The target is a DUF6957 family protein from Pseudomonas.

Target sequence: MSQRFPQKPYCLIRDWTIFHIEVTADELSKVHATGQLPMVVFAHSVAEDSQGRFERGDWVRSTMCTSFNEGVLFETRNTVYALIGPGHEQPATLKEVFSFC

Starting antibody Fv, numbered sequentially along each chain (H: marks heavy, L: marks light, and target residues have no prefix): VH: QVQLQQSGPRLVRPSQTLSLTCAISGDSINSDIQIWSWIRQSPSRGLEWLGRTYEVHSSFNDYAVSVKSRITVNPDTSRNQFTLQLNSVTPEDTALYYCAREPVSELPARGFYFDYWGQGTLVTVSS VL: QSALTQPASVSGSPGQSITISCTGTSSDGVNINYVNWYQQHPDKAPKVLLYEVSKRASGVSSRFSGSKSGNTASLTISGLQAEDQADYHCSSIDSDLRVVFGGGTKLTVL

Modelled complex:
Amino acid sequence: MSQRFPQKPYCLIRDWTIFHIEVTADELSKVHATGQLPMVVFAHSVAEDSQGRFERGDWVRSTMCTSFNEGVLFETRNTVYALIGPGHEQPATLKEVFSFC
Amino acid sequence: QVQLQQSGPRLVRPSQTLSLTCAISGDSINSDIQIWSWIRQSPSRGLEWLGRTYEVHSSFNDYAVSVKSRITVNPDTSRNQFTLQLNSVTPEDTALYYCAREPVSELPARGFYFDYWGQGTLVTVSS
Amino acid sequence: QSALTQPASVSGSPGQSITISCTGTSSDGVNINYVNWYQQHPDKAPKVLLYEVSKRASGVSSRFSGSKSGNTASLTISGLQAEDQADYHCSSIDSDLRVVFGGGTKLTVL
């Protein structure tokens, strides 16, 4: 799963939710101009992190998505998240996503 | 490696708009979720956070309650900088103004701290 | 009046340990779990020492440590040195994620 990005960390996550960020048309253009999609993934349980940044069972919130091809790999500028098992998708505001403490 | 360089007038008359610019080098204002803030310091109030910009979602900036009716923080991606505008200033707005970076990571460890600061601009509001 | 209360000054002798407190109130919505600490020497911008109560920023000496109890966070400086003489500021967030700073503490090294 990391062969396209040999130096980029990967993180296997369970109990994940993809948040689709509510954006205006102008905001969507800004997100696209930076090579991103208005999506963030949250997970209640990390199964494995390639660089030990997270302990098994930690929760995690990603940064903005750069690539998500159907089903399994949620890529950000810093990490490739491998989505394991079932999960959910729902809308959220950017403030809600940044409020996860 | 990241450097924040401030510019703007040092004297502003009461009722006018205070405008300051923060130029960023070694990083990009449209980086992923990097957050950029203005903070000021005065003897009477100490350090006071004024506001932040979420570059890719600028209609959702946060501002301190004390100034939210008068403040705008704007990114300028073409020049890799962001600005502060504070309208209708009074002598109470006299302070040393800083721009700063608030780093955000993919971890739950969003600390709401400022790791890089500009050099500071002393702005005096008087006639 | 700041939502985070710090002592105005503290002092200590070289080699001693000192502690600076930062107390919030629940009525102001301050989240003590996100207390950060900054050191500021004269005519310089603040420099972050600790974030999220106890995490050290890059390059910061292990002589600086942080803790919390109840609504109070504490910065402890062990092995006090002359160059530690500075102002120390705490900050955190309110319930709307707005940043609040304490009033600052002047540390004098005797």

Every structure and every effect on binding described here is a computed prediction, not a measurement.

The first design makes the substitution L:Y34L in CDR-L1, which is predicted to be harmless. L:Tyr34 rests against the target's Cys101, while the smaller leucine finds no lasting partner. Contacts shift elsewhere too, including a new salt bridge from L:Asp96 to Lys95, so the loss may be either minor or offset. The starting antibody remains the current lead.

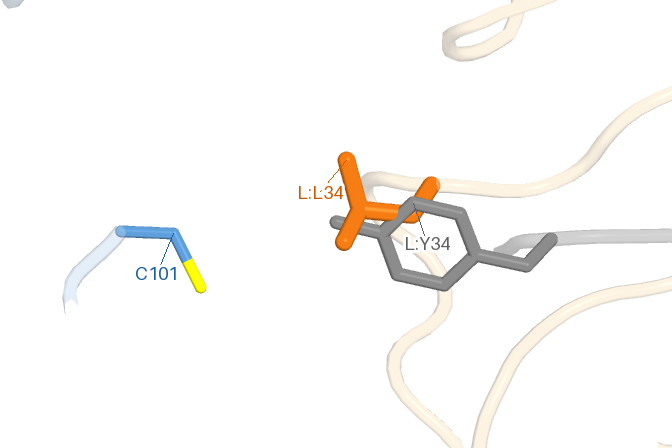
L:Y34L beside Cys101, with the old side chain in gray, the new one in orange and the target in blue. Here and below, any dashes link polar atoms that lie close in one sampled model; only those that persist from model to model count as bonds in the text.

At the same position, L:Y34F is predicted to make no real difference. Phenylalanine is tyrosine without the hydroxyl, and its ring still meets Cys101. Together with the leucine result, this suggests that neither hydroxyl nor ring is essential. The current lead keeps its tyrosine.

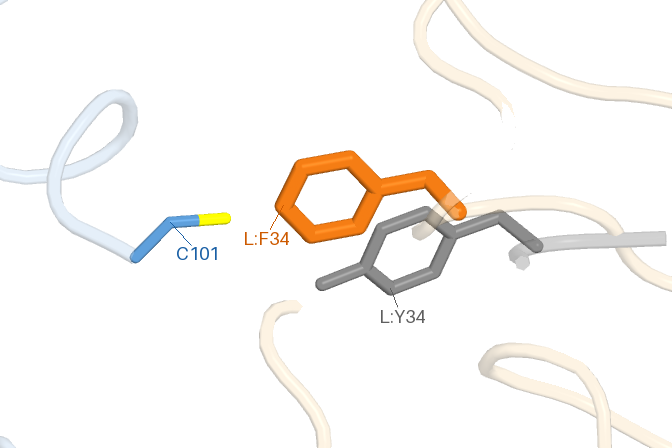
L:Y34F next to the target's Cys101.

H:R110K, in CDR-H3, is predicted to be harmless. The arginine lies against Phe98, whereas lysine settles by Trp59 and Cys101, bringing its positive charge close to that of Arg61. New packing and electrostatic repulsion may roughly cancel, and the substitution is not kept.

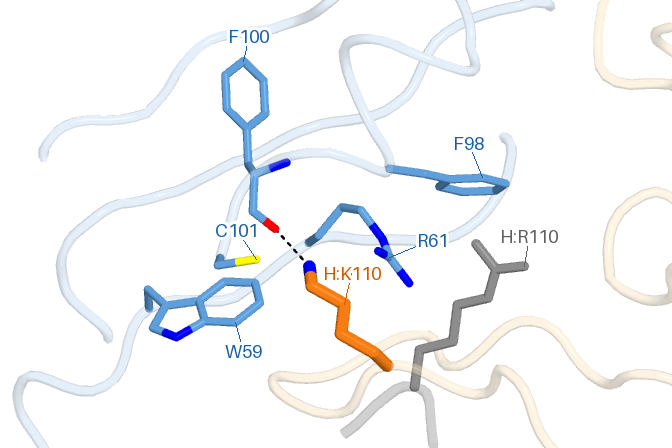
H:R110K among Trp59, Arg61, Phe98, Phe100 and Cys101.

The CDR-L3 substitution L:L97N is predicted to be harmful and is dropped. L:Leu97 sits against Ser99, but with asparagine the complex cannot be modelled reliably, leaving no new contacts to inspect. A plausible reading is that a polar amide is a poor replacement for a hydrophobic side chain beside this target helix.

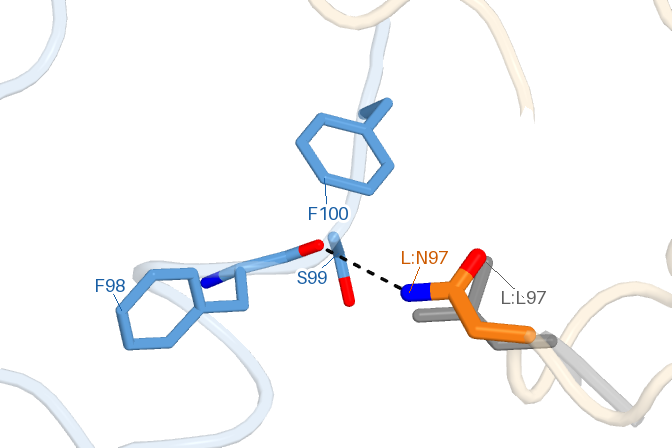
L:L97N with Phe98, Ser99 and Phe100 of the target.

For H:L107M in CDR-H3, the predicted effect is neutral. Leucine leans on Phe54, while the more flexible methionine lies along Trp59, Val60 and Arg61, and its backbone hydrogen-bonds to the backbone of Arg61. Meanwhile H:Asp32 loses its hydrogen bond to the Met64 backbone. The richer local contacts bring no net gain, so the current lead stands.

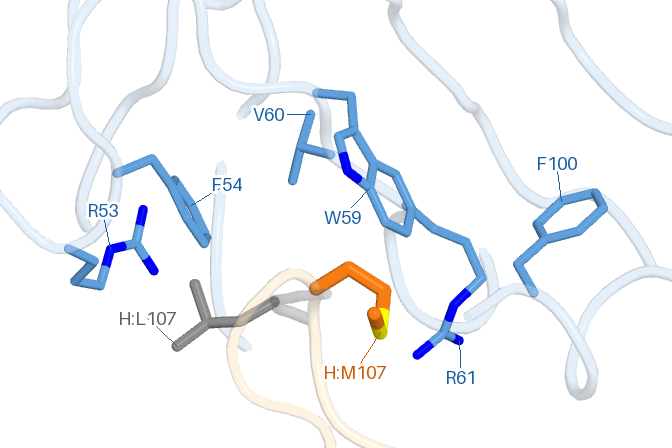
H:L107M near Phe54, Trp59, Val60 and Arg61.

H:D32G, in CDR-H1, is predicted to be harmful. The aspartate sits against Thr63 and hydrogen-bonds to it and to the backbone of Met64. Glycine has no side chain for such polar contacts and may also loosen the loop, although the variant's placement is too uncertain to confirm either explanation. The aspartate stays.

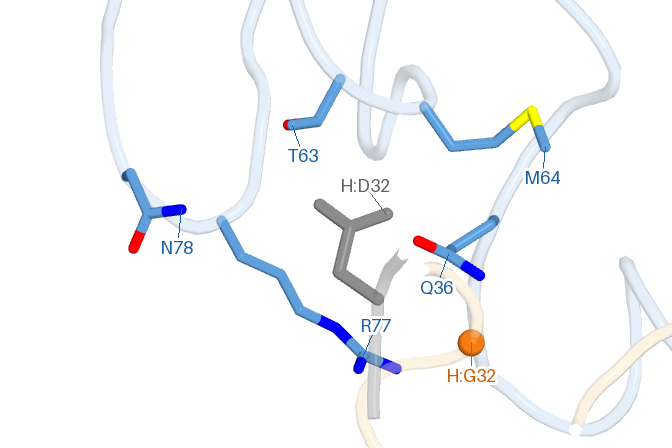
H:D32G laid onto the earlier design's pose, near Gln36, Thr63, Met64, Arg77 and Asn78.

In CDR-L3, the prediction for L:D96G is harmful as well. L:Asp96 only grazes Lys95, and the glycine variant yields no dependable model of the complex, so direct contacts explain little. The aspartate may supply a useful negative charge near the lysine or help hold the loop's shape. It is retained.

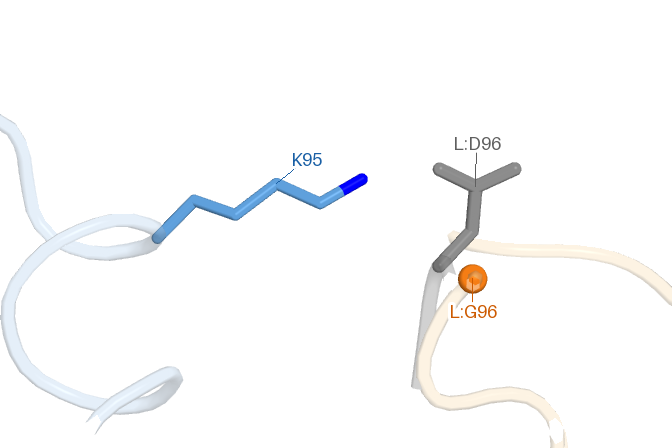
L:D96G beside the target's Lys95.

Back in CDR-H3, H:L107G is predicted to be helpful. Glycine gives up leucine's packing against Phe54 and forms a backbone-to-backbone hydrogen bond with Arg61. Next door, H:Glu106 trades its contacts with Thr63 for a salt bridge to Arg53, and L:Leu97 picks up Phe98.

Methionine makes the same backbone bond without benefit, so that bond alone is unlikely to be the reason. More probably, glycine's small size and flexibility let the loop seat its glutamate better. This design becomes the current lead.

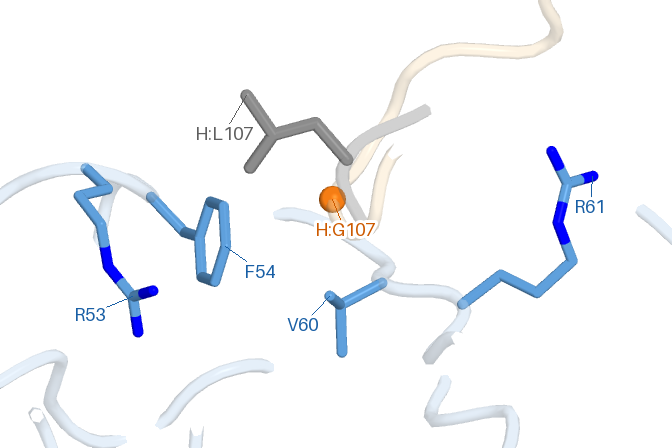
H:L107G with Arg53, Phe54, Val60 and Arg61.

Combining H:N30G, H:G107E and H:R110P is predicted to be very harmful. In the current lead, H:Asn30 touches Thr34, H:Gly107 bonds to the Arg61 backbone, and H:Arg110 now lies against Trp59 and Cys101. The variant has no trustworthy bound structure. Putting a charged side chain at H:107 could undo what glycine allows, but the three effects cannot be separated, and the design is set aside.

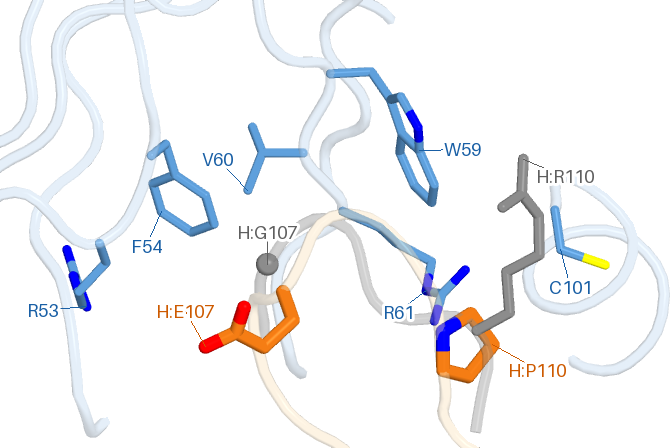
H:G107E and H:R110P near Arg53, Phe54, Trp59, Arg61 and Cys101.

H:Y54W, in CDR-H2, is predicted to be helpful. Tryptophan meets the same residues as tyrosine, Leu94 and Phe98, and its broader ring system probably covers this hydrophobic patch more fully. The surroundings adjust: H:Phe112 comes onto Phe98 as H:Val104 eases away, and L:Asp96 loses a backbone hydrogen bond to Lys95. The current lead now carries H:L107G and H:Y54W.

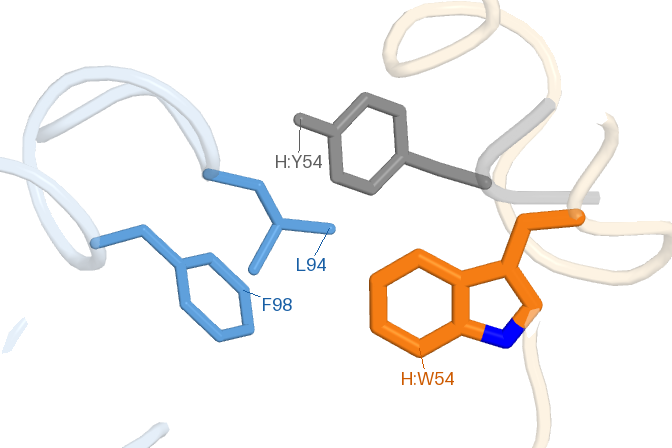
H:Y54W against Leu94 and Phe98.

With H:S105K in CDR-H3, the prediction is a harmless change. Serine and lysine alike only brush Arg61 and Thr63, which suggests that this side chain has little to do at the interface. New packing of H:Asp32 on Gln36 and H:Ile33 on Thr63 brings no clear advantage, and the serine stays.

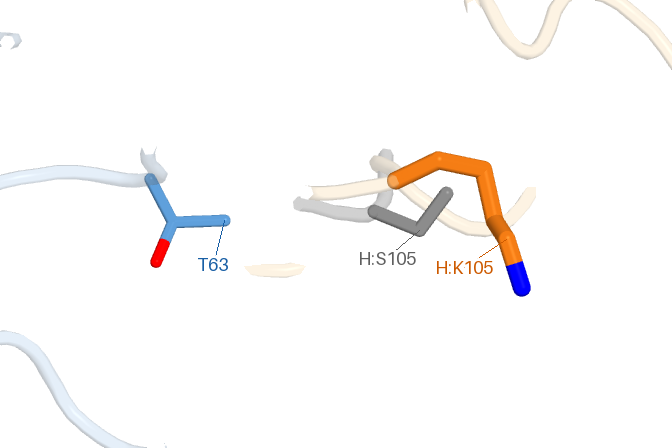
H:S105K near the target's Thr63.

A design that joins H:V104D, H:S105L and L:L97V is predicted to be harmful. H:Val104 skims Phe98, and aspartate there makes only glancing contact with Phe98 and Thr63. Leucine at H:105 loses serine's light touch on the target, while the shorter L:Val97 keeps Phe98 but no longer reaches Lys95.

Elsewhere, the salt bridge from H:Glu106 to Arg53 disappears and L:Arg98 comes near the like-charged Lys95. Poorer packing and less favorable electrostatics could both contribute, but no single substitution can be blamed. None is kept.

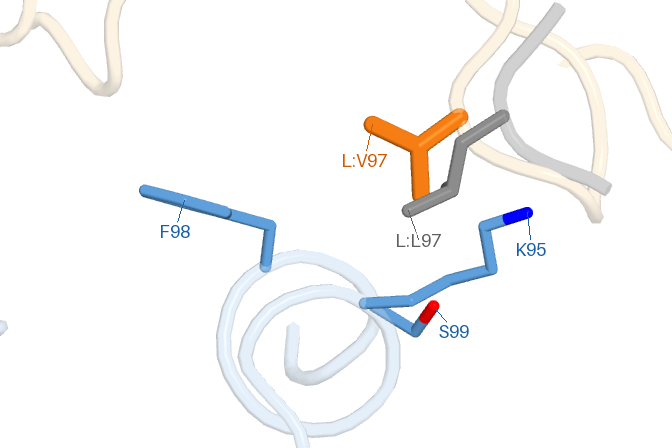
L:L97V with Lys95, Phe98 and Ser99.

Adding a hydroxyl through H:F112Y, in CDR-H3, is predicted to be harmful. Tyrosine preserves phenylalanine's packing against Phe98 and even hydrogen-bonds to that residue's backbone, but H:Ala109 loses its backbone hydrogen bond to Arg61. The new bond may not repay that loss and the cost of taking a hydroxyl out of water. The current lead keeps phenylalanine.

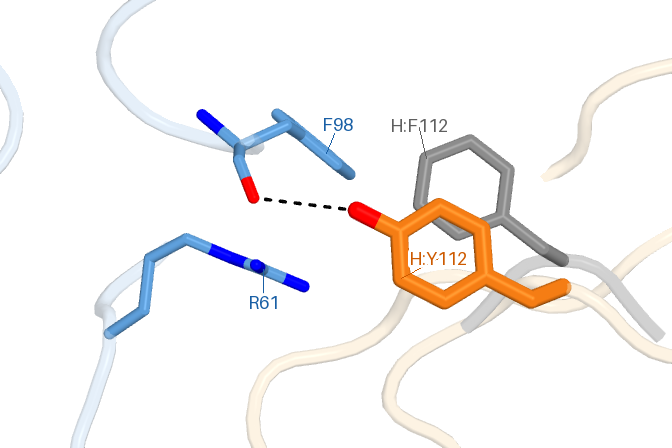
H:F112Y shown with Arg61 and Phe98.

H:R110Y is predicted to be strongly harmful and is not adopted. Where arginine lies along Trp59 and Cys101, tyrosine presses against Arg61. The backbone bond from H:Ala109 to Arg61 is again lost, and gains elsewhere, including one from the H:Ser105 backbone to Arg61, do not compensate. Since flexible lysine is tolerated in the starting antibody, the bulky ring may be disturbing the loop's fit around Arg61.

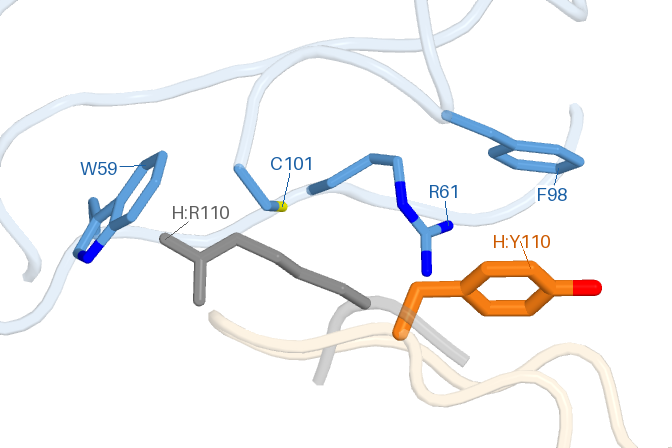
H:R110Y among Trp59, Arg61, Phe98 and Cys101.

Together, H:F60Q, H:A109T and H:R110P are predicted to be helpful. In CDR-H2, glutamine touches Thr93 in place of phenylalanine's contacts with Leu94, Lys95 and Phe98. H:Thr109 keeps alanine's backbone hydrogen bond to Arg61. H:Pro110 holds on to Trp59, lets go of Cys101 and adds its own backbone bond to Arg61. Farther off, H:Asp32 exchanges a hydrogen bond with Gln36 for one with the Met64 backbone, H:Ile33 settles against Thr63 and Met64, and H:Glu55 loses its salt bridge and backbone bond to Lys30.

Proline may stiffen the loop in a shape that suits Arg61, but it also appears in a very harmful combination and is never tested alone. The credit belongs to the group, and all three substitutions enter the current lead.

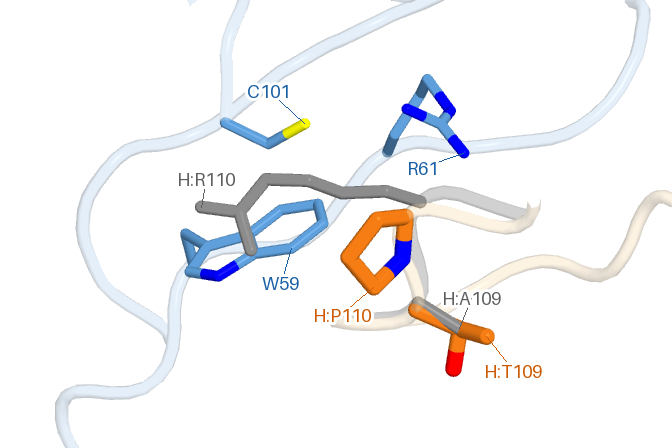
H:R110P and H:A109T beside Trp59, Arg61 and Cys101.

The substitution H:S105Y is predicted to be harmless. Despite its size, tyrosine makes only the faint contact with Arg61 and Thr63 that serine does. H:Asp32 loses a salt bridge to Arg77 at no evident cost. As with lysine, the position seems tolerant, and the current lead is unchanged.

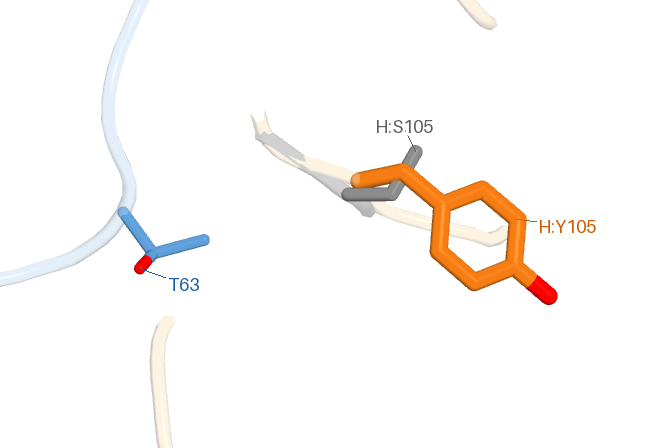
H:S105Y next to the target's Thr63.

In CDR-H2, H:S59W is predicted to be severely harmful. Serine hydrogen-bonds to Glu27 through both its backbone and its side chain. Tryptophan lacks the hydroxyl and is probably too large for this polar spot, though no reliable bound structure emerges to show it. Serine is retained.

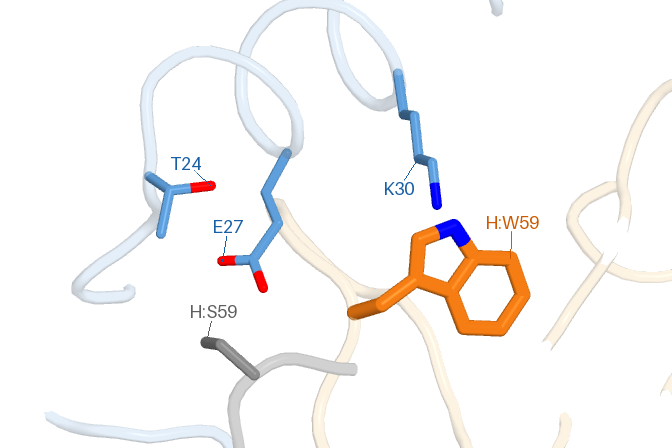
H:S59W laid onto the earlier design's pose, with Thr24, Glu27 and Lys30.

H:P108L, in CDR-H3, is predicted to be harmful. Proline nestles against Phe54, Asp58 and Trp59, whereas leucine misses Phe54. Nearby, H:Pro110 loses both Trp59 and its backbone bond to Arg61, and H:Ile35 leaves Phe98. New hydrogen bonds from H:His57 and H:Glu106 do not make up the difference. The proline ring probably shapes the loop as well as packing against the target, and it stays.

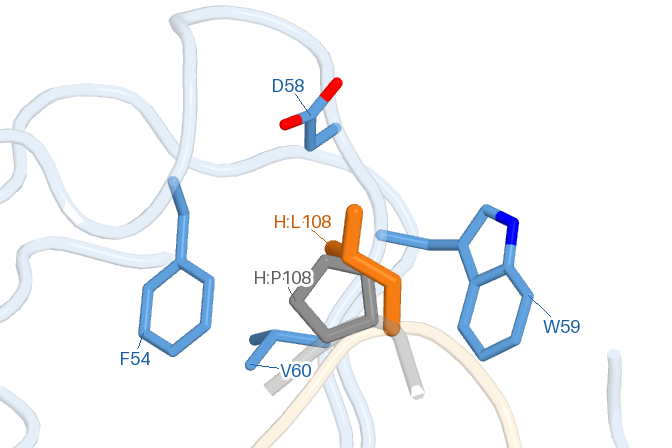
H:P108L near Phe54, Asp58, Trp59 and Val60.

The best design overall carries H:Y54W, H:F60Q, H:L107G, H:A109T and H:R110P, with the light chain unchanged. It is predicted to bind far better than the starting antibody, and its interface is modelled with confidence.

Its sequence: VH: QVQLQQSGPRLVRPSQTLSLTCAISGDSINSDIQIWSWIRQSPSRGLEWLGRTWEVHSSQNDYAVSVKSRITVNPDTSRNQFTLQLNSVTPEDTALYYCAREPVSEGPTPGFYFDYWGQGTLVTVSS VL: QSALTQPASVSGSPGQSITISCTGTSSDGVNINYVNWYQQHPDKAPKVLLYEVSKRASGVSSRFSGSKSGNTASLTISGLQAEDQADYHCSSIDSDLRVVFGGGTKLTVL

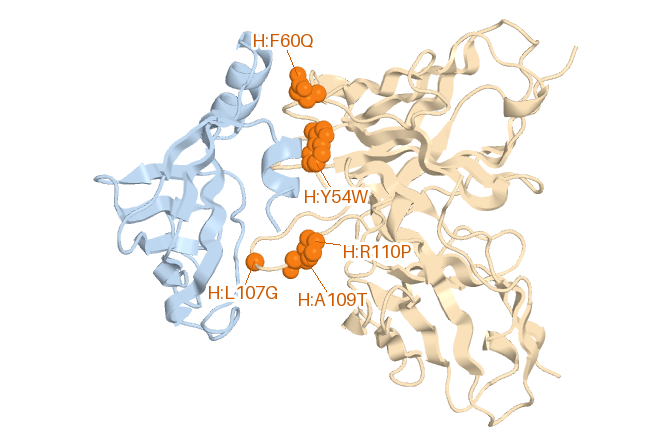
The whole final complex, with the target in pale blue, the antibody in pale orange and the side chains that differ from the start as orange spheres.

Against this target, the predictions favor hydrophobic cover for the helix bearing Leu94 and Phe98. That means tryptophan over tyrosine at H:54 and phenylalanine over tyrosine at H:112, supported by H:Ile33, H:Ile35, H:Val104 and L:Leu97. Acidic residues appear to suit the neighboring Lys95: H:Asp62 forms a salt bridge with it, and aspartate is preferred to glycine at L:96.

Around Trp59 and Arg61, the predictions favor a CDR-H3 that binds largely through its backbone. Glycine at H:107 and proline at H:108 have support from single substitutions, while H:Thr109 and H:Pro110 are supported only as a set with H:Gln60. Polar anchors complete the interface. H:Glu106 pairs with Arg53 and hydrogen-bonds to Thr76, Thr79 and Tyr81, H:Asp32 meets Met64 and Arg77, and H:His57 and the small H:Ser59 hold Glu27.

The predictions argue against bulky aromatics at H:59 and H:110, glycine in place of H:Asp32 or L:Asp96, leucine at H:108 and a polar amide at L:97. Positions L:34 and H:105 accept the single substitutions tried without a predicted gain. Throughout, an added contact is worth weighing against what the rest of the interface gives up to make it.